The target is 7,8-dihydroneopterin aldolase from Acidihalobacter, an enzyme of folate biosynthesis; the chain used here may be one domain of it. The binder is a nanobody, a single antibody domain of 113 residues.

Target sequence: MDTVFIRGLRVETRIGVYSWERRIRQILRVDVELASDNARAATSEDIADTVNYAEVADRLHALGVAQDWTLVESYAERAAATILDEFDTPWVRIAVTKEVRLPQRTEVGVVIERGRHPGASA

Starting binder sequence: DVQLQASGGGSVQAGGSLRLSCVASQNIWKLSVLGWYRQVPGSQRERVALIRSDRPKYAGSVEGRFTISRDNAKNSIYLQMNNLKPEDSAVYYCRASGAEAYWGQGTQVTVSS

Backbone model:
Amino acid sequence: MDTVFIRGLRVETRIGVYSWERRIRQILRVDVELASDNARAATSEDIADTVNYAEVADRLHALGVAQDWTLVESYAERAAATILDEFDTPWVRIAVTKEVRLPQRTEVGVVIERGRHPGASA
Amino acid sequence: DVQLQASGGGSVQAGGSLRLSCVASQNIWKLSVLGWYRQVPGSQRERVALIRSDRPKYAGSVEGRFTISRDNAKNSIYLQMNNLKPEDSAVYYCRASGAEAYWGQGTQVTVSS
């Protein structure tokens, strides 16, 4: 099964364990991979046969601004569930990255995979 | 908080038709994705049809036979099911989502051969 991806999606949100963190707007970097039947879409040339990258990006941005978040893990879980429920894909991998203030500009975050990975069964 | 009430299920002979309805407690135009899902006991819930920005999308197994629609004035989502087959038998659930997802209680559809 082929994959499609979105890399470097900027998601504006209010996130953090402490209330002061949630009073400021922060930017998360979101990277997404999803399984797709690219061969079927290429043959039919019908956008309904493929995942629309812009719709996924808009949906993930909307999730980020729709509520305050405490944990990046919670955002990642909601995003993965939303993609699996609302887009034509059996599998998603999502990475949510937050830049922390460290001397070397360290990035921290989570990577999750949800759904059935179609490549292993073939 | 949005409450969804699904109805319109029942028993029908193969080749028949049913129309499912789902009434929301609030304006559905505020919810970005509306859809119908189905589940048989022991299986995963599967997506049947959805609307995103007034664009319907269907599972391949029902394309050409099922039609999803919405009526914002009635806060309702519909699923017209034509040429029903025994493998369409399931509990059908409506779903509406924005920041959170809301599910109806389900309505049983049974198609006999």

Residue numbers simply count along each chain as shown. Every effect on binding described here, like every structure, comes from computation and not from a laboratory measurement.

The site poses a problem of mixed charge. On one side the target presents acidic residues, Glu55, Asp85, Glu86 and Asp88, with Phe87 among them. Close by sit two basic residues, Arg59 and Arg78, and between these lies a small, flat, nonpolar patch that includes Ala62 and Ala66. A binder must offer positive charge to the acids without crowding it against the arginines, and must still fit closely over the alanines.

The starting nanobody meets the acids with three arginines: framework Arg47, Arg52 in CDR2 and Arg95 in CDR3. Val33 in CDR1 and Leu50 in CDR2 lie against Glu86. In CDR3, Ser97 hydrogen-bonds to Arg59 and Glu86, the backbone of Gly98 hydrogen-bonds to Arg59, and Ala99 rests on Ala66 while its backbone hydrogen-bonds to Arg78. This design is the first running best.

## Candidate 1: positions 33, 52 and 57

Three replacements come together: arginine in place of Val33, histidine in place of Arg52, and glutamine in place of Lys57. Val33 touches Glu86. Arg52 forms salt bridges with Glu55 and Glu86, hydrogen-bonds to the backbone of Glu86 and lies against Phe87, though it also sits near the like-charged Arg59. Lys57 has no steady contact with the target.

Computed binding goes down by a large margin, and the running best is unchanged. The model finds no reliable placement for the new side chains. Histidine is shorter than arginine and mostly uncharged, so weaker pairing with the acids may contribute, but the three changes cannot be separated.

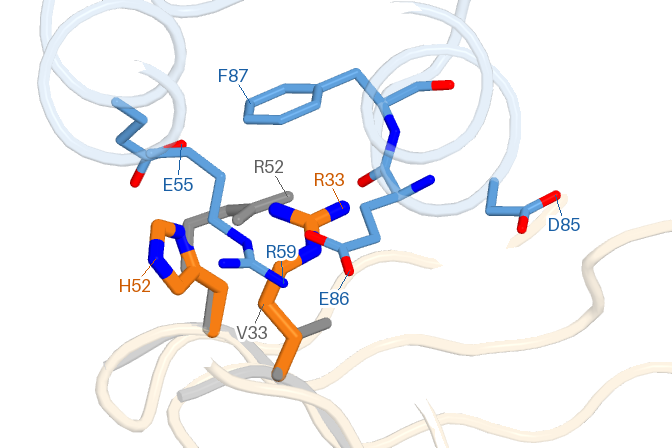
Arginine in place of Val33 and histidine in place of Arg52, laid onto the earlier design's pose, with target residues Glu55, Arg59, Asp85, Glu86 and Phe87 in blue, old side chains in gray and new ones in orange. Only one of the repeated predictions is pictured each time, with dashes for its possible hydrogen bonds; only those that persist from model to model count as bonds in the text.

## Candidate 2: position 52

Here the only replacement is lysine in place of Arg52, the CDR2 residue that pairs with Glu55 and Glu86.

This change is expected to hurt, and badly; the running best stays. Again the model settles on no dependable pose. Lysine keeps the positive charge, so charge alone seems not to be enough. A likely reason is that lysine's single amino group cannot spread hydrogen bonds over several partners as arginine's larger charged group can.

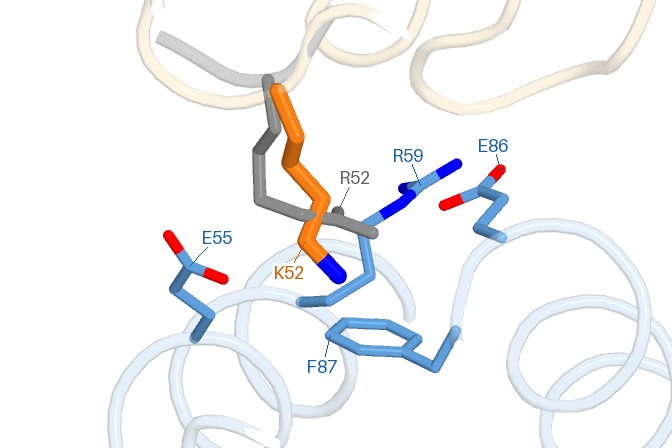
Lysine in place of Arg52, laid onto the earlier design's pose, with target residues Glu55, Arg59, Glu86 and Phe87.

## Candidate 3: positions 32, 50 and 57

This candidate carries threonine in place of Ser32, proline in place of Leu50, and leucine in place of Lys57. Ser32, in CDR1, only grazes Arg59; Leu50 lies against Glu86; Lys57 still makes no steady contact.

The result is a large predicted loss, so the starting design remains the running best. No trustworthy arrangement emerges for any of the three. Proline restricts the backbone and could disturb CDR2, but with three changes at once that is only a possibility.

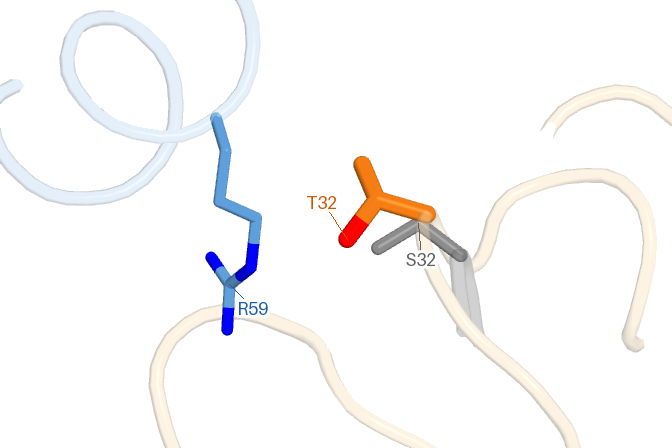
Threonine in place of Ser32, with target residue Arg59.

## Candidate 4: position 101

Proline takes the place of Ala101, near the end of CDR3. Ala101 has no steady contact with the target.

Predicted affinity rises clearly, and this candidate becomes the running best. Pro101 makes no steady contact either; the differences lie elsewhere. Val33 now also touches Arg59, and Arg47 reaches Glu86 and Phe87, while Ser97 gives up its hydrogen bond to Glu86. Since proline is more rigid than alanine, it may steady the loop, an inference the contacts cannot confirm.

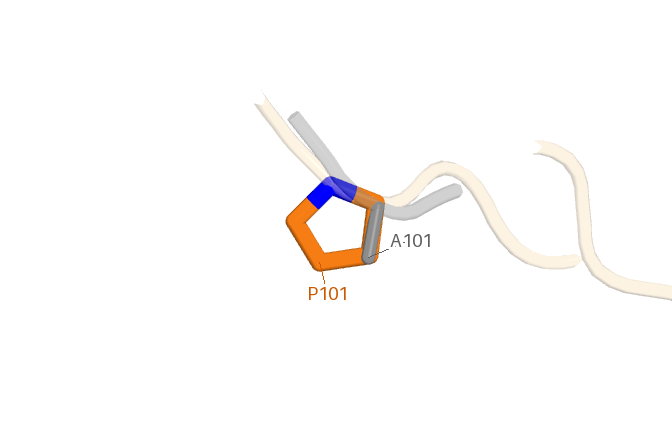
Proline in place of Ala101, with no target residue close enough to be drawn.

## Candidate 5: position 50

Glutamine stands in place of Leu50, whose side chain lies against Glu86.

The model expects weaker binding, a plain loss, and the Pro101 design stays the running best. Gln50 does gain a hydrogen bond to the backbone of Glu86, and Ser97 recovers its own bond to Glu86. Against that, Val33 loses Arg59, Arg47 loses Phe87, and Lys57 switches its salt bridge from Glu55 to Asp88. The new polar contact apparently does not repay the nonpolar packing given up.

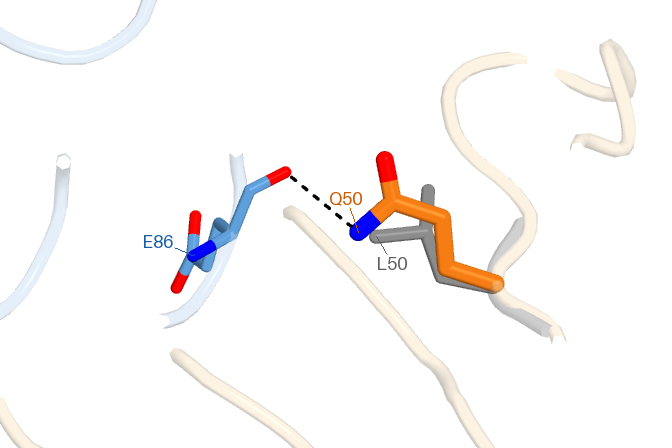
Glutamine in place of Leu50, with target residue Glu86.

## Candidate 6: positions 32 and 95

The replacements are glutamine in place of Ser32 and asparagine in place of Arg95. Ser32 grazes Arg59. Arg95, in CDR3, forms a salt bridge with Glu86 and lies along it, with Arg59 nearby as a like charge.

Computed binding falls steeply, leaving the running best as it was. Neither new side chain has a pose worth reading. Asparagine is neutral and cannot replace the salt bridge, which may matter, though the pair leaves the share of each change open.

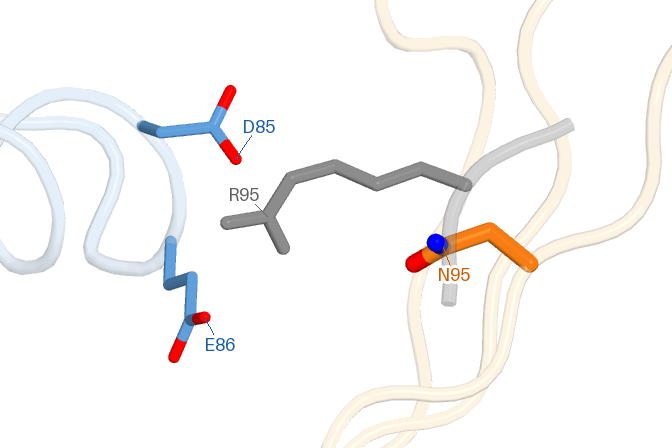
Asparagine in place of Arg95, with target residues Asp85 and Glu86.

## Candidate 7: positions 52 and 100

Lysine in place of Arg52 returns, now on the Pro101 design and joined by glutamine in place of Glu100. Arg52 holds the same contacts as before, with Glu55, Glu86 and Phe87. Glu100, in CDR3, lightly touches Gln67 and Arg78.

A large predicted loss follows, and the running best does not move. The interface is not modelled with confidence. The lysine change was costly by itself in the starting design, so it probably contributes here too; what the loss of Glu100's negative charge adds cannot be told.

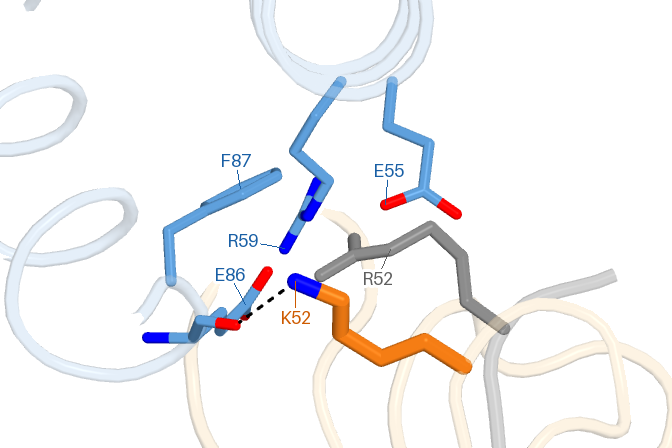
Lysine in place of Arg52, with target residues Glu55, Arg59, Glu86 and Phe87.

## Candidate 8: position 95

Glycine replaces Arg95, alone this time. The arginine is the one that pairs with Glu86.

Removing it is expected to hurt severely, and the running best stands. The modelled complex loses its definition. Glycine has no side chain with which to answer the acid, and because nothing else changes, the predicted loss can be assigned to this position.

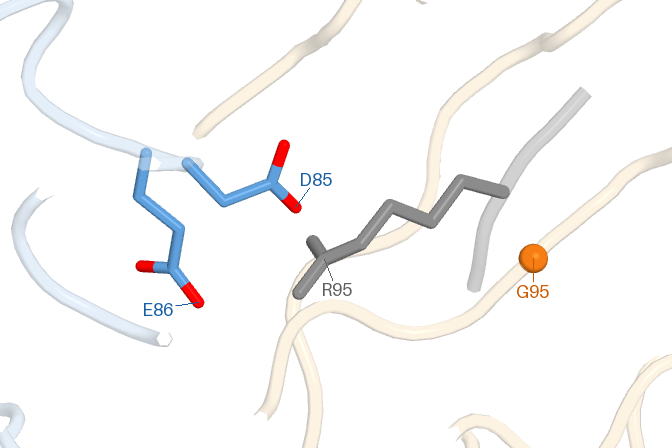
Glycine in place of Arg95, with target residues Asp85 and Glu86.

## Candidate 9: position 99

Glutamine goes in place of Ala99. This CDR3 alanine rests on the target's Ala66, and its backbone hydrogen-bonds to Arg78.

Predicted affinity falls sharply; the Pro101 design is still the running best. No convincing placement appears for Gln99. The probable reason is size: a longer, polar side chain has to find room where a methyl group sat against another alanine.

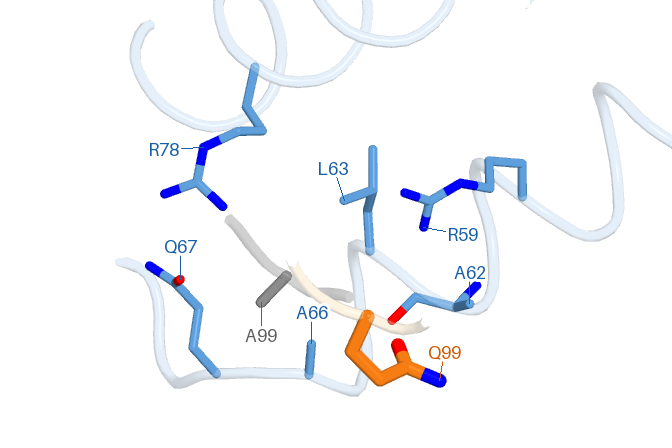
Glutamine in place of Ala99, with target residues Arg59, Ala62, Leu63, Ala66, Gln67 and Arg78.

## Candidate 10: position 52

Lysine in place of Arg52 is now tested by itself on the Pro101 design, where the arginine still engages Glu55, Glu86 and Phe87.

Once more the computed binding drops heavily, and the running best holds. The pose is again unreliable. The same single change gives the same large loss in both backgrounds, which supports the view that this spot needs arginine's broader hydrogen-bonding group as well as its charge.

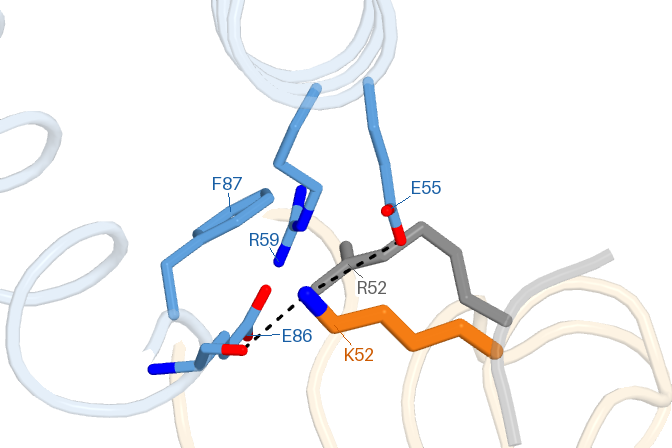
Lysine in place of Arg52 in the Pro101 design, with target residues Glu55, Arg59, Glu86 and Phe87.

## Candidate 11: positions 52, 57 and 95

Three charged residues change: lysine in place of Arg52, glutamate in place of Lys57, and tryptophan in place of Arg95. In the running best, Arg52 pairs with Glu55 and Glu86, Lys57 with Glu55, and Arg95 with Glu86.

The prediction is a large loss, and the running best is kept. None of the new side chains is placed with confidence. Together the changes strip positive charge from a site facing acids, and Glu57 would tend to repel Glu55. Their individual costs stay mixed.

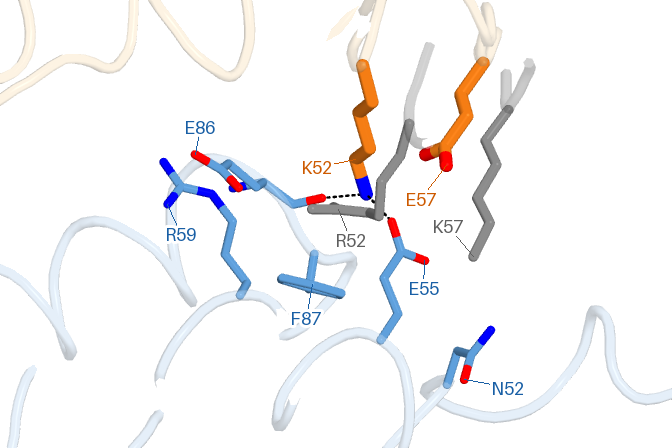
Lysine in place of Arg52 and glutamate in place of Lys57, with target residues Asn52, Glu55, Arg59, Glu86 and Phe87.

## Candidate 12: positions 32 and 98

Tyrosine comes in place of Ser32, and aspartate in place of Gly98. Ser32 only grazes Arg59; Gly98 gives Arg59 a backbone hydrogen bond.

Computed binding goes up, a plain gain, and this candidate becomes the running best. Tyr32 now lies over Arg59 and Ala62, and Asp98 keeps the backbone hydrogen bond. Val33 no longer touches Arg59, while Arg52 loses its salt bridge with Glu86 but also moves away from the like-charged Arg59. An aromatic ring suits an arginine beside an alanine, so Tyr32 may well help, but the two changes are not separated.

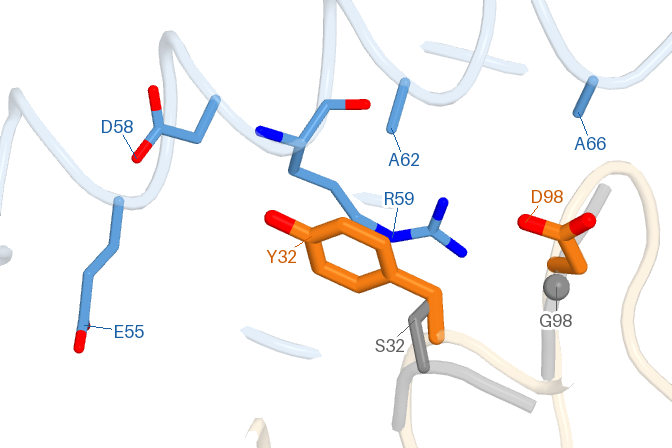
Tyrosine in place of Ser32 and aspartate in place of Gly98, with target residues Glu55, Asp58, Arg59, Ala62 and Ala66.

## Candidate 13: positions 50, 97 and 99

Lysine replaces Leu50, tryptophan replaces Ser97, and glutamine replaces Ala99. Leu50 lies against Glu86, Ser97 hydrogen-bonds to Arg59, and Ala99 now covers both Ala66 and Gln67 while its backbone still bonds to Arg78.

This combination is expected to hurt a great deal, and the running best remains the Tyr32 and Asp98 design. The model offers no firm pose. Glutamine at 99 was already costly alone in the previous running best, so its bulk is a plausible part of the problem; the other two shares are unknown.

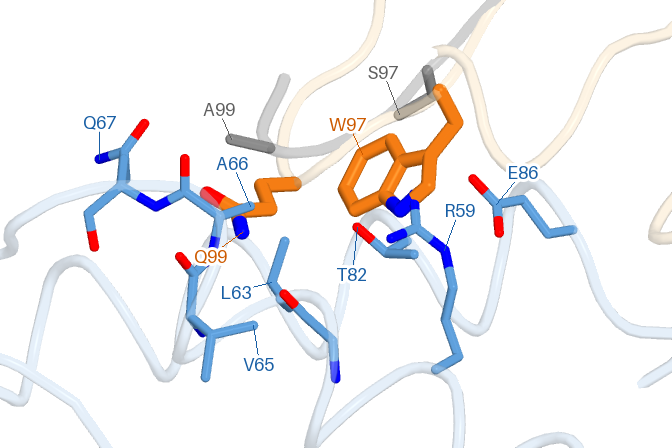
Tryptophan in place of Ser97 and glutamine in place of Ala99, laid onto the earlier design's pose, with target residues Arg59, Ala62, Leu63, Val65, Ala66, Gln67, Thr82 and Glu86.

## Candidate 14: positions 33, 55 and 56

The replacements are alanine in place of Val33, lysine in place of Arg55, and isoleucine in place of Pro56. Val33 touches Glu86; Arg55 and Pro56, both in CDR2, have no steady contact.

A clear predicted gain makes this the running best. Ala33 only brushes Arg59 and Glu86, and Ile56 touches nothing steadily, but the binder's Lys55 forms a salt bridge with the target's Glu55. Glu100 now rests on Arg78; Arg95 comes near Arg59, and Arg47 loses its salt bridge with Asp88. The new charge pair is the most visible benefit, though credit cannot be divided among the three.

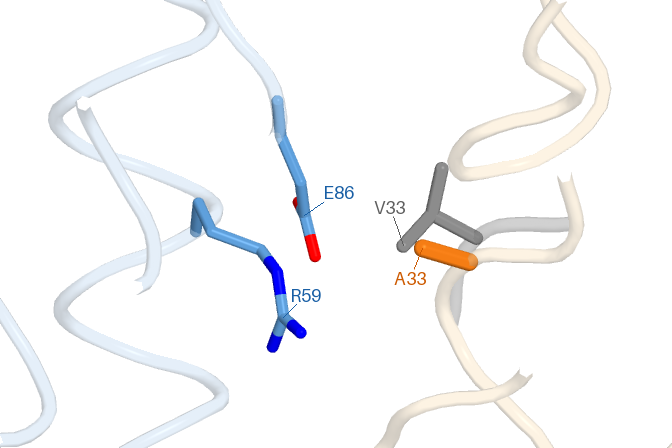
Alanine in place of Val33, with target residues Arg59 and Glu86.

## Candidate 15: position 30

Aspartate takes the place of Lys30, a CDR1 residue without a steady contact.

Predicted affinity is essentially unchanged, so the running best stays. Asp30 makes no steady contact either. Even a reversal of charge seems to matter little here, probably because the position is away from the target.

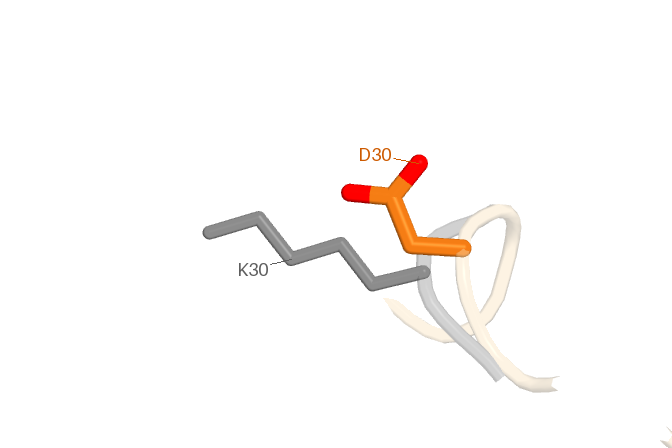
Aspartate in place of Lys30, with no target residue close enough to be drawn.

## Candidate 16: position 50

Tyrosine replaces Leu50, which still lies against Glu86.

Computed binding goes down by a wide margin, and the running best is retained. Yet Tyr50 keeps the packing on Glu86 and adds a hydrogen bond to its backbone. Around it, Arg47 gains a salt bridge with Asp88 but loses Phe87 and its hydrogen bond to the backbone of Asp85, and Arg95 moves away from Arg59. The larger side chain may disturb its neighbours, but these contacts do not fully explain so large a loss.

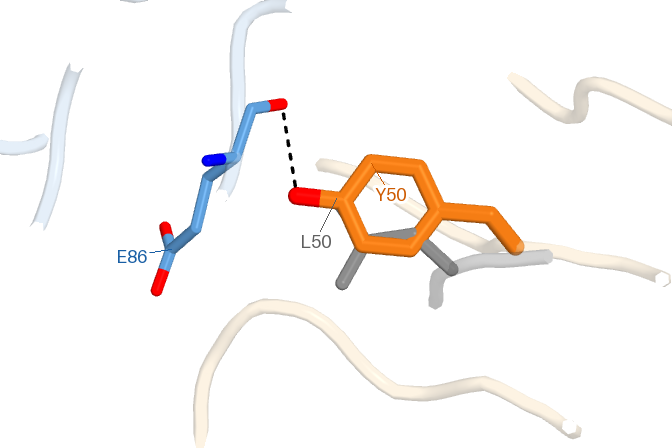
Tyrosine in place of Leu50, with target residue Glu86.

## Candidate 17: positions 32 and 50

Leucine stands in place of Tyr32, and arginine in place of Leu50. Tyr32 covers Arg59 and Ala62; Leu50 covers Glu86.

The outcome is a large predicted loss, with no change to the running best. Neither side chain is placed reliably. Leucine is nonpolar but lacks the aromatic ring that lay on Arg59, which may count against it; the change at 50 confounds the reading.

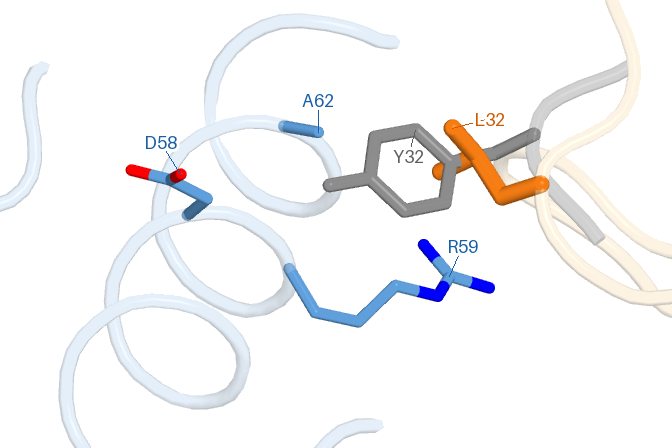
Leucine in place of Tyr32, with target residues Asp58, Arg59 and Ala62.

## Candidate 18: positions 50, 98 and 101

Phenylalanine replaces Leu50, serine replaces Asp98, and aspartate replaces Pro101. Leu50 lies against Glu86, the backbone of Asp98 hydrogen-bonds to Arg59, and Pro101 now rests on Arg78.

Predicted affinity falls far, and the running best stands. The model commits to no clear interface. Phe50 is bulkier than leucine, which may be part of the trouble, but the contacts cannot say which change costs most.

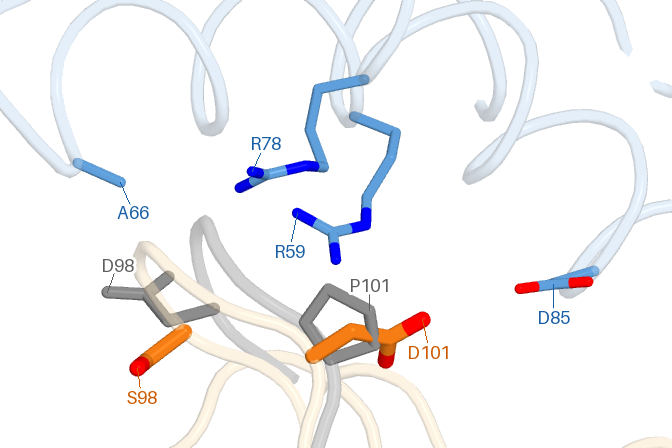
Serine in place of Asp98 and aspartate in place of Pro101, laid onto the earlier design's pose, with target residues Arg59, Ala66, Arg78 and Asp85.

## The final design

The overall best is candidate 14, which unites Tyr32, Ala33, Lys55, Ile56, Asp98 and Pro101. Its computed binding is far better than that of the starting design, and its modelled interface is held with moderate confidence.

Final binder sequence: DVQLQASGGGSVQAGGSLRLSCVASQNIWKLYALGWYRQVPGSQRERVALIRSDKIKYAGSVEGRFTISRDNAKNSIYLQMNNLKPEDSAVYYCRASDAEPYWGQGTQVTVSS

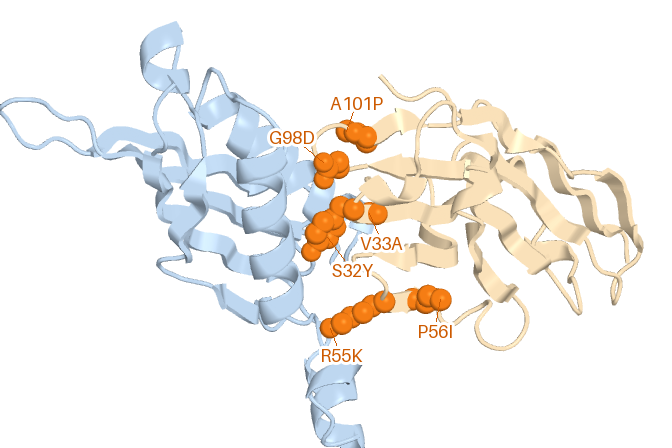
The whole final complex, with the target in pale blue, the binder in pale orange, and the side chains that differ from the start as orange spheres.

## What this target wants from a binder

The predictions favor positive charge, precisely placed, against the acidic side of the site. Arg52 and Arg95 carry most of the evidence. Lysine at 52 brings a large predicted loss in two backgrounds, so arginine itself seems to be needed; at 95, removing the side chain is just as costly, and no substitute tried there helps. Lysine at 55 and 57 can add pairing with the target's Glu55, although the gain that came with Lys55 is shared with two other changes.

Position 50 favors leucine, a medium-sized nonpolar side chain against Glu86. Glutamine and tyrosine both lower the predicted affinity when tried alone, even though each adds a hydrogen bond. Proline, lysine, arginine and phenylalanine appear only in losing combinations, so their own effects are less certain.

Over the alanine patch, the predictions favor a small residue at 99 and warn against glutamine. An aromatic residue at 32 looks suited to Arg59 and Ala62, but tyrosine arrived together with Asp98, so that lesson is tentative. Proline at 101 helps by itself in the model, without touching the target at first, a reminder that a loop residue can matter without a contact of its own. Lys30 appears free to vary.

What to avoid, then, is trading either key arginine for something merely similar or smaller, adding bulk over Ala66, and judging a replacement by its new hydrogen bond alone.